# Minibinder mutations against a bacterial pyrophosphokinase

The target was 2-amino-4-hydroxy-6-hydroxymethyldihydropteridine pyrophosphokinase from Alphaproteobacteria.

Target sequence: MILIAIGANLSANGYKTPLATCEAAVVLLKQEVDIEVVGCSRWFKSDPVPMSKQPKFINGVVAINTTLSPESLLSRLHTIENAFGRVRQVRNEARQMDLDIIDFNGKIRVSSTPPILPHPRAAERAFVLLPIRDLFPNWQDPITGETVSDRIKALSSDILDICPLTT

Starting binder sequence: SDEFDFEEFSRRIEASRDRGEAEHYRLVYLFIYYYDQGLMSEEDARRIFALLERVIGAEKLERMMRRLRQ

Predicted structure:
């Protein structure tokens, strides 16, 4: 399975909320001819770390199928991010949209060339692990073999400030 | 989020002595990542490698590195 993390805490141009921005990213993924979205987690709200003045993050995970290579998929995700006006010139701005490859069919790829697989820090982030559990309760970290539930239990209570959005 | 903190990483390695093999694999993966991305000086890399050898054991460390570099 191939897992993509989606995150935003700022509305992109033409969108009312970070949530609407995240939902639009899923629509753009579905429009890609080489990408099939096969599952979406709930959206979760979290605080930026450290407890900053920035708006809360909206985070989710999508599962996809694709014939694209990891490199081509990463390039496609960057193109989608850029469509939301990903600006790197202002360091202290909230982010409009981030798309990350978490897991690409359990592949382990450690090199100086991106993408690094699995994502090197995803398994330490509750805002990634909770959405993964939504989709795949039996997901195992490709590095350690730990289940997603075991990873969540290992996390500090300081990051339990993450909850699903209510409908 | 691509930061390397020598003191924090060293403390985590030390704390892993009574943790299972899963935590050791994670630490070795993070070491390779930090090194390959140029986030770690050569001096820090030598010190972290020596610490990993001391905590994990040379044979186990070599096995883990071989698996993860493939």
């Amino acid at each position: 399975m191939i897992l993509i993390a989606i995150g935003a805490n700022l509305s992109a141009n033409g969108y009312k909320t970070p949530l609407a921005t995240c939902e639009a990213a899923v629509v753009l993924l579905k429009q890609e001819v080489d990408i099939e979205v096969v599952g979406c987690s709930r959206w979760f709200k979290s605080d930026p770390v450290p407890m900053s003045k920035q708006p809360k993050f909206i985070n989710g995970v999508v599962a996809i199928n694709t014939t694209l290579s990891p490199e081509s998929l990463l390039s496609r995700l960057h193109t989608i991010e850029n469509a939301f006006g990903r600006v790197r010139q202002v360091r202290n701005e909230a982010r409009q949209m981030d798309l990350d490859i978490i897991d690409f069919n359990g592949k382990i790829r450690v090199s100086s060339t991106p993408p690094i697989l699995p994502h090197p820090r995803a398994a330490e982030r509750a805002f990634v692990l909770l959405p993964i559990r939504d989709l795949f309760p039996n997901w195992q970290d490709p590095i350690t073999g730990e289940t997603v539930s075991d990873r969540i239990k290992a996390l500090s209570s300081d990051i339990l400030d993450i909850c699903p959005l209510t409908t | 989020s691509d930061e390397f903190d020598f003191e924090e990483f060293s403390r985590r390695i030390e704390a892993s002595r009574d943790r299972g093999e899963a935590e050791h694999y994670r630490l070795v993966y993070l070491f390779i990542y930090y090194y390959d991305q140029g986030l770690m000086s050569e001096e820090d890399a030598r010190r972290i490698f020596a610490l990993l050898e001391r905590v994990i054991g040379a044979e186990k460390l070599e096995r883990m590195m071989r698996r993860l570099r493939q």

All structures were computed, and the effects on binding are predictions that have not been checked by experiment.

## Helix 2, helix 4 and the target loops they faced

Variant 1 introduced R26->N and R67->Q into the starting binder. R26, on helix 2, had formed salt bridges with target D141 and E146 while resting against E124, T144 and the similarly charged R151. Binder R67, on helix 4, had hydrogen-bonded to the backbone of target P142 and I143. Predicted affinity was much lower, and the starting design remained the current lead. The variant could not be placed reliably on the target. Short, neutral amides probably lacked the reach and charge of the arginines, though the two losses could not be separated.

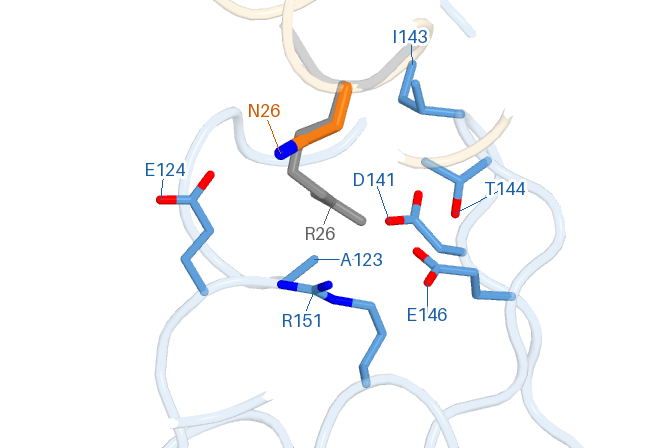
R26->N laid onto the starting pose near target E124, D141 and E146, with the old side chain gray, the new one orange and target residues blue. Throughout, dashed lines are the polar contacts of just the one model drawn; a bond that most other predictions lack is treated as absent in the text.

Variant 2 combined A22->P, Y29->F and D36->A along helix 2. A22 had touched target T144 and E146, and D36 had only grazed target V110, S111 and S112. Y29 had sat among target V110, P120 and I143, hydrogen-bonding to the backbone of L117 and P118. This combination had much higher predicted affinity and became the current lead.

P22 kept the alanine's neighbors, F29 gave up the hydrogen bonds and lay against target V110, P118, P120 and I143, and A36 settled onto target S111. Binder Y25 and R26 gained contact with target I143, while R26 drew away from T144, E146 and R151. Removing an unpaired carboxylate at position 36 may have eased the approach to the loop, but no mutation was tested alone.

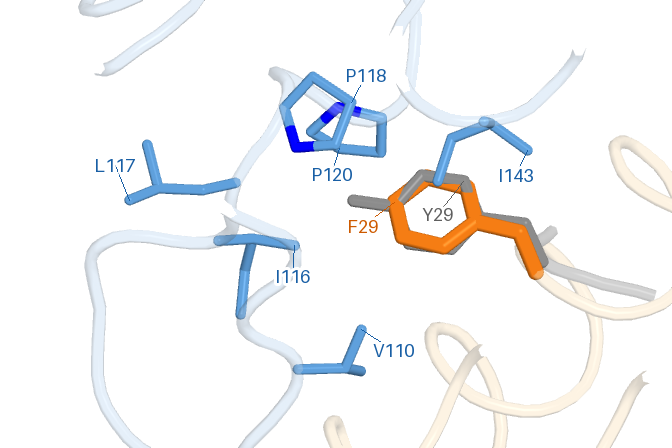
Y29->F among target V110, L117, P118, P120 and I143.

Variant 3 carried Y34->D and Q37->N, both on helix 2. Y34 had hydrogen-bonded to target R121, and Q37 to the backbone of target S111. Predicted affinity came out far lower than for the current lead. D34 formed a salt bridge with target R121, whereas N37 lost the backbone bond and merely brushed target I116. The new ion pair apparently did not repay the losses, which may have included helix stability, since aspartate and asparagine are both poor helix formers.

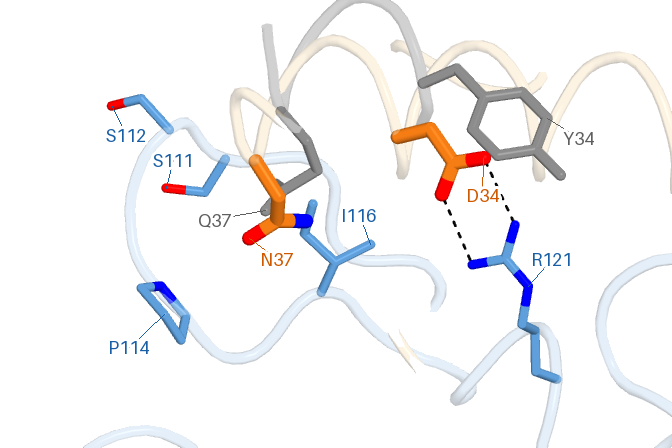
Q37->N and Y34->D with target S111, I116 and R121.

In variant 4, the mutations were R26->W and Q37->M. In the current lead, R26 paired with target D141 and touched I143, while Q37 bonded to the target S111 backbone. The result was lower predicted affinity. W26 spread over target P120, E124, I143 and T144 and hydrogen-bonded to E124, and M37 lay against target S112 and I116. The added packing seemed a poor exchange for the salt bridge and backbone bond.

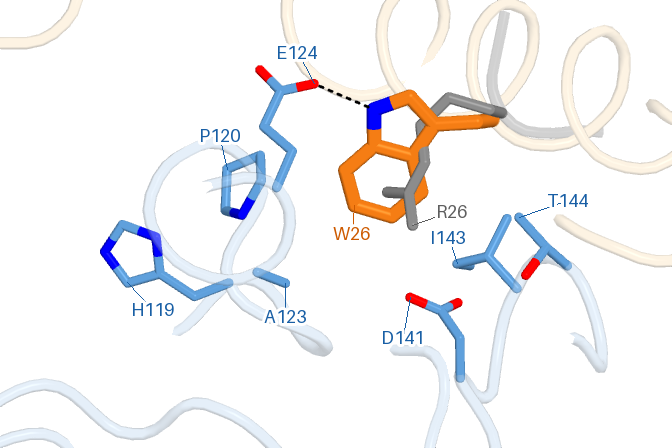
R26->W beside target P120, E124, D141, I143 and T144.

Variant 5 paired P22->A with Y25->R on helix 2. P22 had rested on target T144 and E146, and Y25 on target I143. Predicted affinity was essentially unchanged, so the current lead was kept. A22 held the same contacts as proline, while R25 only skimmed target I143 and T144. Binder R67 and L68 lost their hold around target I143, but binder F29 and L30 gained contact with target I116 and P120, respectively. These shifts may have offset one another.

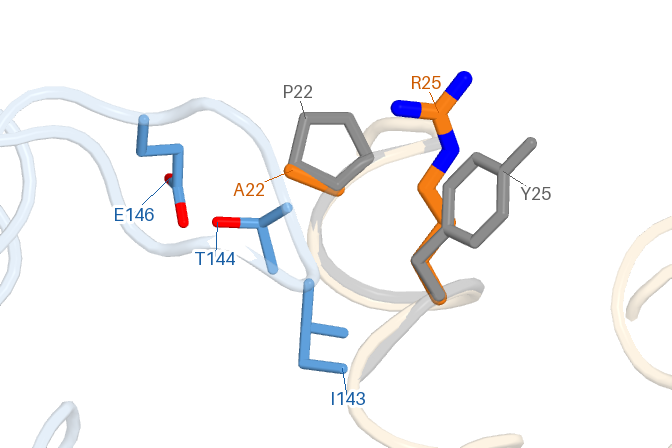
P22->A and Y25->R near target I143, T144 and E146.

## The nonpolar patch around target V110 and P120

Variant 6 made the changes R12->F and Y33->M. R12, on helix 1, had formed a salt bridge with target E124 near the positive R121, and Y33, on helix 2, had covered target I116 and P120. Together they gave lower predicted affinity. F12 found no lasting partner, M33 kept the tyrosine's contacts, and binder Q37 lost its bond to target S111. Either lost polar interaction could have mattered, even though binder R26 took over the pairing with target E124.

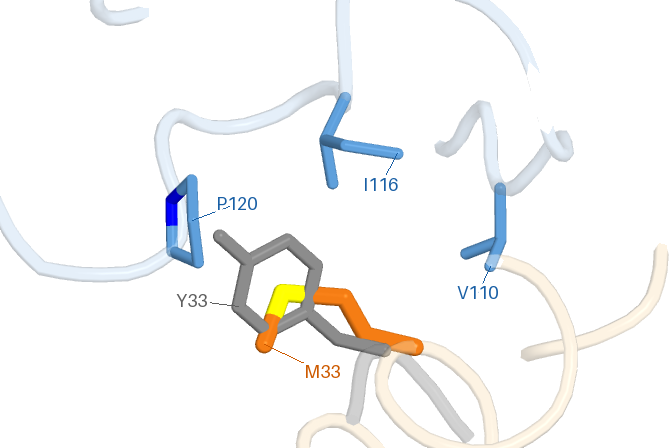
Y33->M against target V110, I116 and P120.

Variant 7 brought together P22->A, F29->Y and Q37->N. P22 had contacted target T144 and E146, F29 had nestled among target V110, P118, P120 and I143, and Q37 had bonded to target S111. Predicted affinity was much lower. Yet A22 and N37 preserved the earlier contacts, and Y29 traded packing on target P118 for a bond to its backbone. Binder D2 lost its salt bridge with target R121. These modest changes did not explain so large a drop. Q37->N, shared with variant 3, was a suspect but had not been isolated.

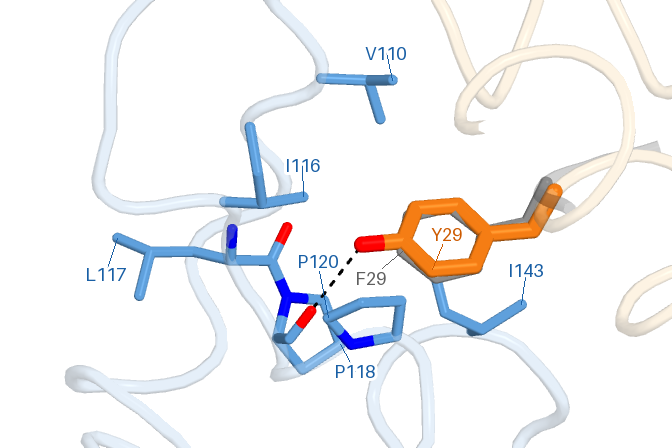
F29->Y surrounded by target V110, P118, P120 and I143.

Variant 8 tested H24->K and I32->L on helix 2. H24 had made no persistent contact with the target, and I32 had leaned on target V110. There was no appreciable change in predicted affinity, and neither mutation was retained. K24 also stayed clear of the target, and L32 only grazed V110. Binder F29 gained target I116 as binder Y25 lost target I143. Close packing at position 32 appeared dispensable in this setting.

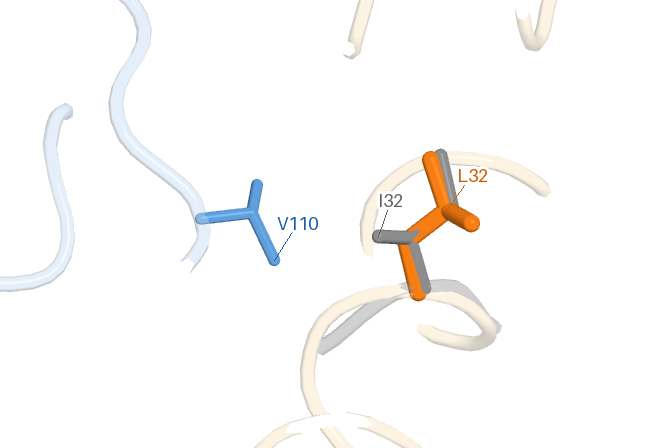
I32->L next to target V110.

## The acidic site at target E124, D141 and E146

Variant 9 comprised R26->K, Y34->F and R67->K. R26 had engaged target D141 and I143, Y34 had hydrogen-bonded to target R121, and R67 had bonded to the target backbone at P142 and I143. Affinity was predicted to be far lower. K26 switched to target E124 and the P120 backbone, F34 touched target R121 without a hydrogen bond, and K67 had no stable contact. Binder D2 and L68 also lost their interactions. Lysine preserved the charge, so the shape and hydrogen-bonding pattern of arginine may have mattered, as may the tyrosine hydroxyl.

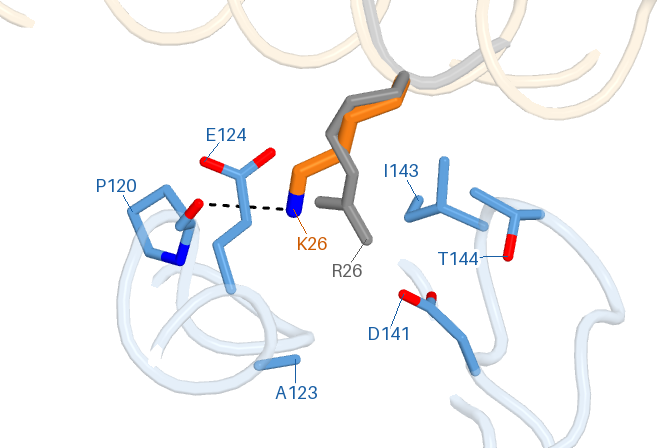
R26->K with target P120, E124, D141 and I143.

Variant 10 contained P22->T, R26->I and I32->Y. P22 had lain on target T144 and E146, R26 had paired with target D141 beside I143, and I32 had touched target V110. Much lower predicted affinity followed, and no trustworthy binding arrangement emerged. Isoleucine could not supply a salt bridge, which was one plausible cause, though the other mutations may have contributed.

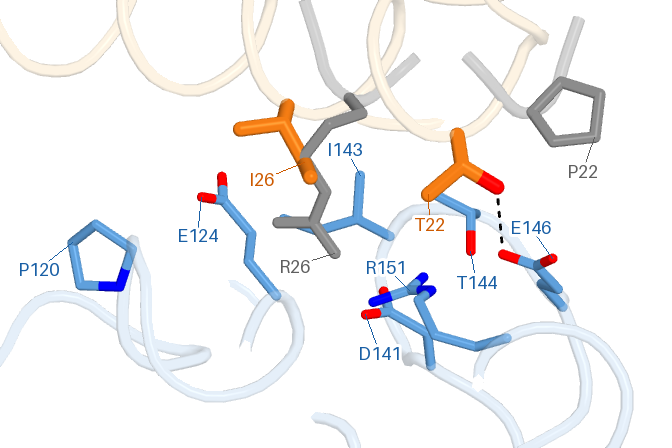
R26->I and P22->T near target E124, D141, T144 and E146.

## The aromatic face of helix 2

Variant 11 joined E3->K, in the binder's opening loop, with F29->Y. E3 had made glancing contact with target R121, and F29 had occupied the patch of target V110, P118, P120 and I143. Predicted affinity stayed about level, leaving the current lead in place. K3 remained peripheral, while Y29 kept the packing and added a bond to the target P118 backbone. Either ring therefore seemed acceptable. Together with variant 5, this pointed indirectly to D36->A as a source of the gain in variant 2.

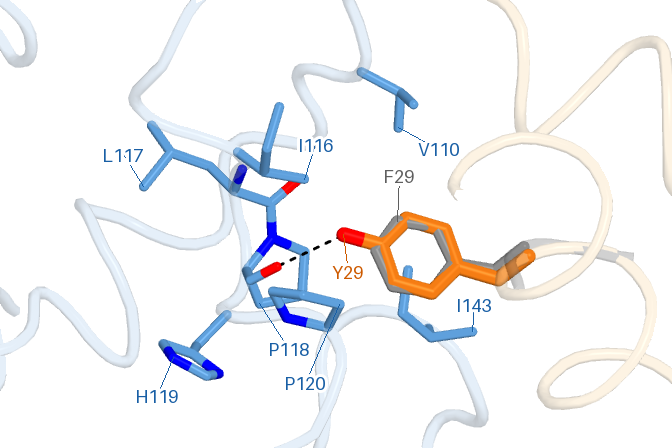
F29->Y alongside target V110, L117, P118, P120 and I143.

Variant 12 applied Y33->L and R67->G. Y33 had rested on target I116 and P120, and R67 had held the backbone of target P142 and I143. Relative to the current lead, predicted affinity was lower. L33 retained the packing and added target V110, but G67 made no lasting contact. Binder Q37 lost its bond to target S111, and binder L68 left target I143. A looser helix 4 was a plausible cause. However, the Q37 bond had also vanished when Y33 was replaced in variant 6, so the ring may have helped position it.

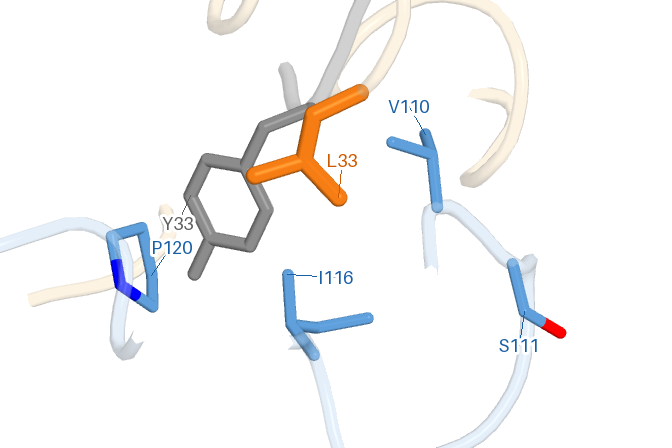
Y33->L with target V110, S111, I116 and P120.

Variant 13 enlarged two side chains through F29->W and A36->I. F29 had contacted target V110, P118, P120 and I143, and A36 had sat against target S111. This pair gave lower predicted affinity. W29 reached target I108, I116 and L117 but left both prolines, and I36 touched target V110, S111 and S112. Binder R26 lost contact with target I143. Extra bulk at either position may have shifted the helix out of a closer fit.

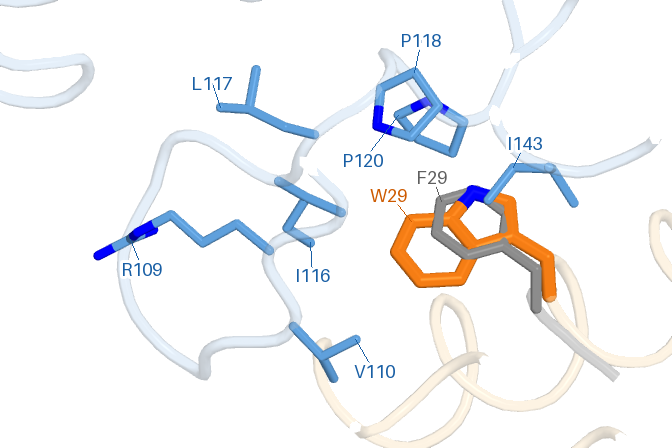
F29->W amid target V110, I116, L117, P118, P120 and I143.

## Target E124 and the loop around I143

Variant 14 introduced Y25->N and L30->Y on helix 2. Y25 had rested on target I143, while L30 had scarcely reached target P120 and E124. Predicted affinity was higher, and this variant became the current lead. N25 still touched target I143. Y30 lay against target E124 and hydrogen-bonded both to it and to the P120 backbone.

Binder R26 moved from target I143 to T144 and regained its salt bridge with E146, although it came near R151 again. Binder P22 lost contact with target T144. The tyrosine's ability to reach polar groups that leucine could not bond with was a likely explanation, but N25 may have contributed as well.

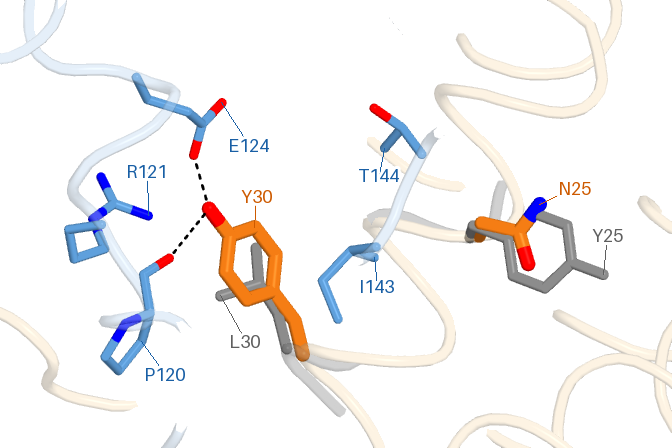
L30->Y and Y25->N with target P120, E124, I143 and T144.

Variant 15 added R26->W, A36->Q and R67->F to the current lead. R26 had bridged to target D141 and E146 while lying along E124 and T144. A36 had touched target S111, and R67 had bonded to the backbone of target P142 and I143. The variant's predicted affinity was far lower, and its placement was too uncertain to assign contacts. As in variant 1, replacing both arginines probably removed polar anchors to the same target loop. Crowding by Q36 was also possible.

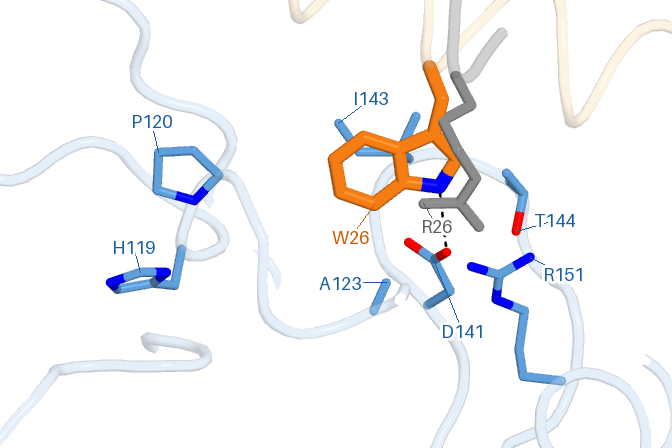
R26->W near target P120, D141, I143, T144 and R151.

Variant 16 consisted of R26->K and R67->F. R26 had paired with target D141 and E146, and R67 had hydrogen-bonded to that loop's backbone at P142 and I143. Predicted affinity was much lower. K26 paired with target E124 instead, as in variant 9, and remained near R151. F67 rested on target I108, and binder Y30 gained packing on target P120. Neither new side chain held the original loop, which probably accounted for the drop.

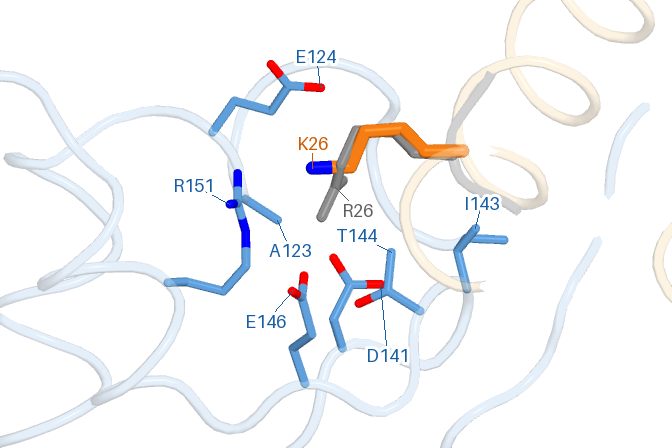
R26->K among target E124, D141, E146 and R151.

## The whole interface

Variant 14 was the best design overall, carrying A22->P, Y25->N, Y29->F, L30->Y and D36->A. Its predicted affinity was much higher than that of the starting binder, and its interface was modeled with confidence.

Final binder sequence: SDEFDFEEFSRRIEASRDRGEPEHNRLVFYFIYYYAQGLMSEEDARRIFALLERVIGAEKLERMMRRLRQ

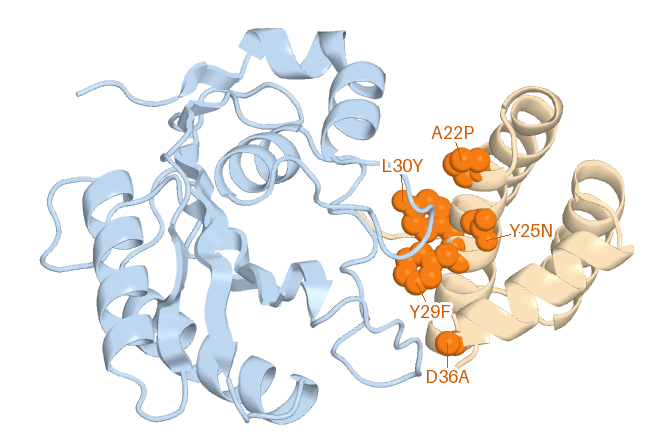
The final complex, with the target pale blue, the binder pale orange and side chains that differ from the start as orange spheres.

The predictions favored a helix 2 with nonpolar packing flanked by specific polar contacts. Phenylalanine or tyrosine at binder position 29 suited target V110, P118, P120 and I143, while binder Y33 covered target I116 and P120. A small, uncharged residue at binder position 36 and glutamine at 37 suited the loop at target S111. Binder Y30, introduced together with N25, reached target E124 and the P120 backbone. Binder positions 22, 24, 25 and 32 appeared more tolerant.

The models also favored arginine at binder position 26 for target D141 and E146, and at 67 for the target backbone at P142 and I143. Every variant that replaced either had lower predicted affinity, though always with other mutations present. Binder D2 and R12 supplied outer salt bridges to target R121 and E124, respectively. The disfavored combinations included those that swapped the anchoring arginines even for lysine, shortened Q37 to asparagine, removed the Y33 ring, or enlarged positions 29 and 36 together. Extra nonpolar contact did not make up for lost polar anchors in these predictions.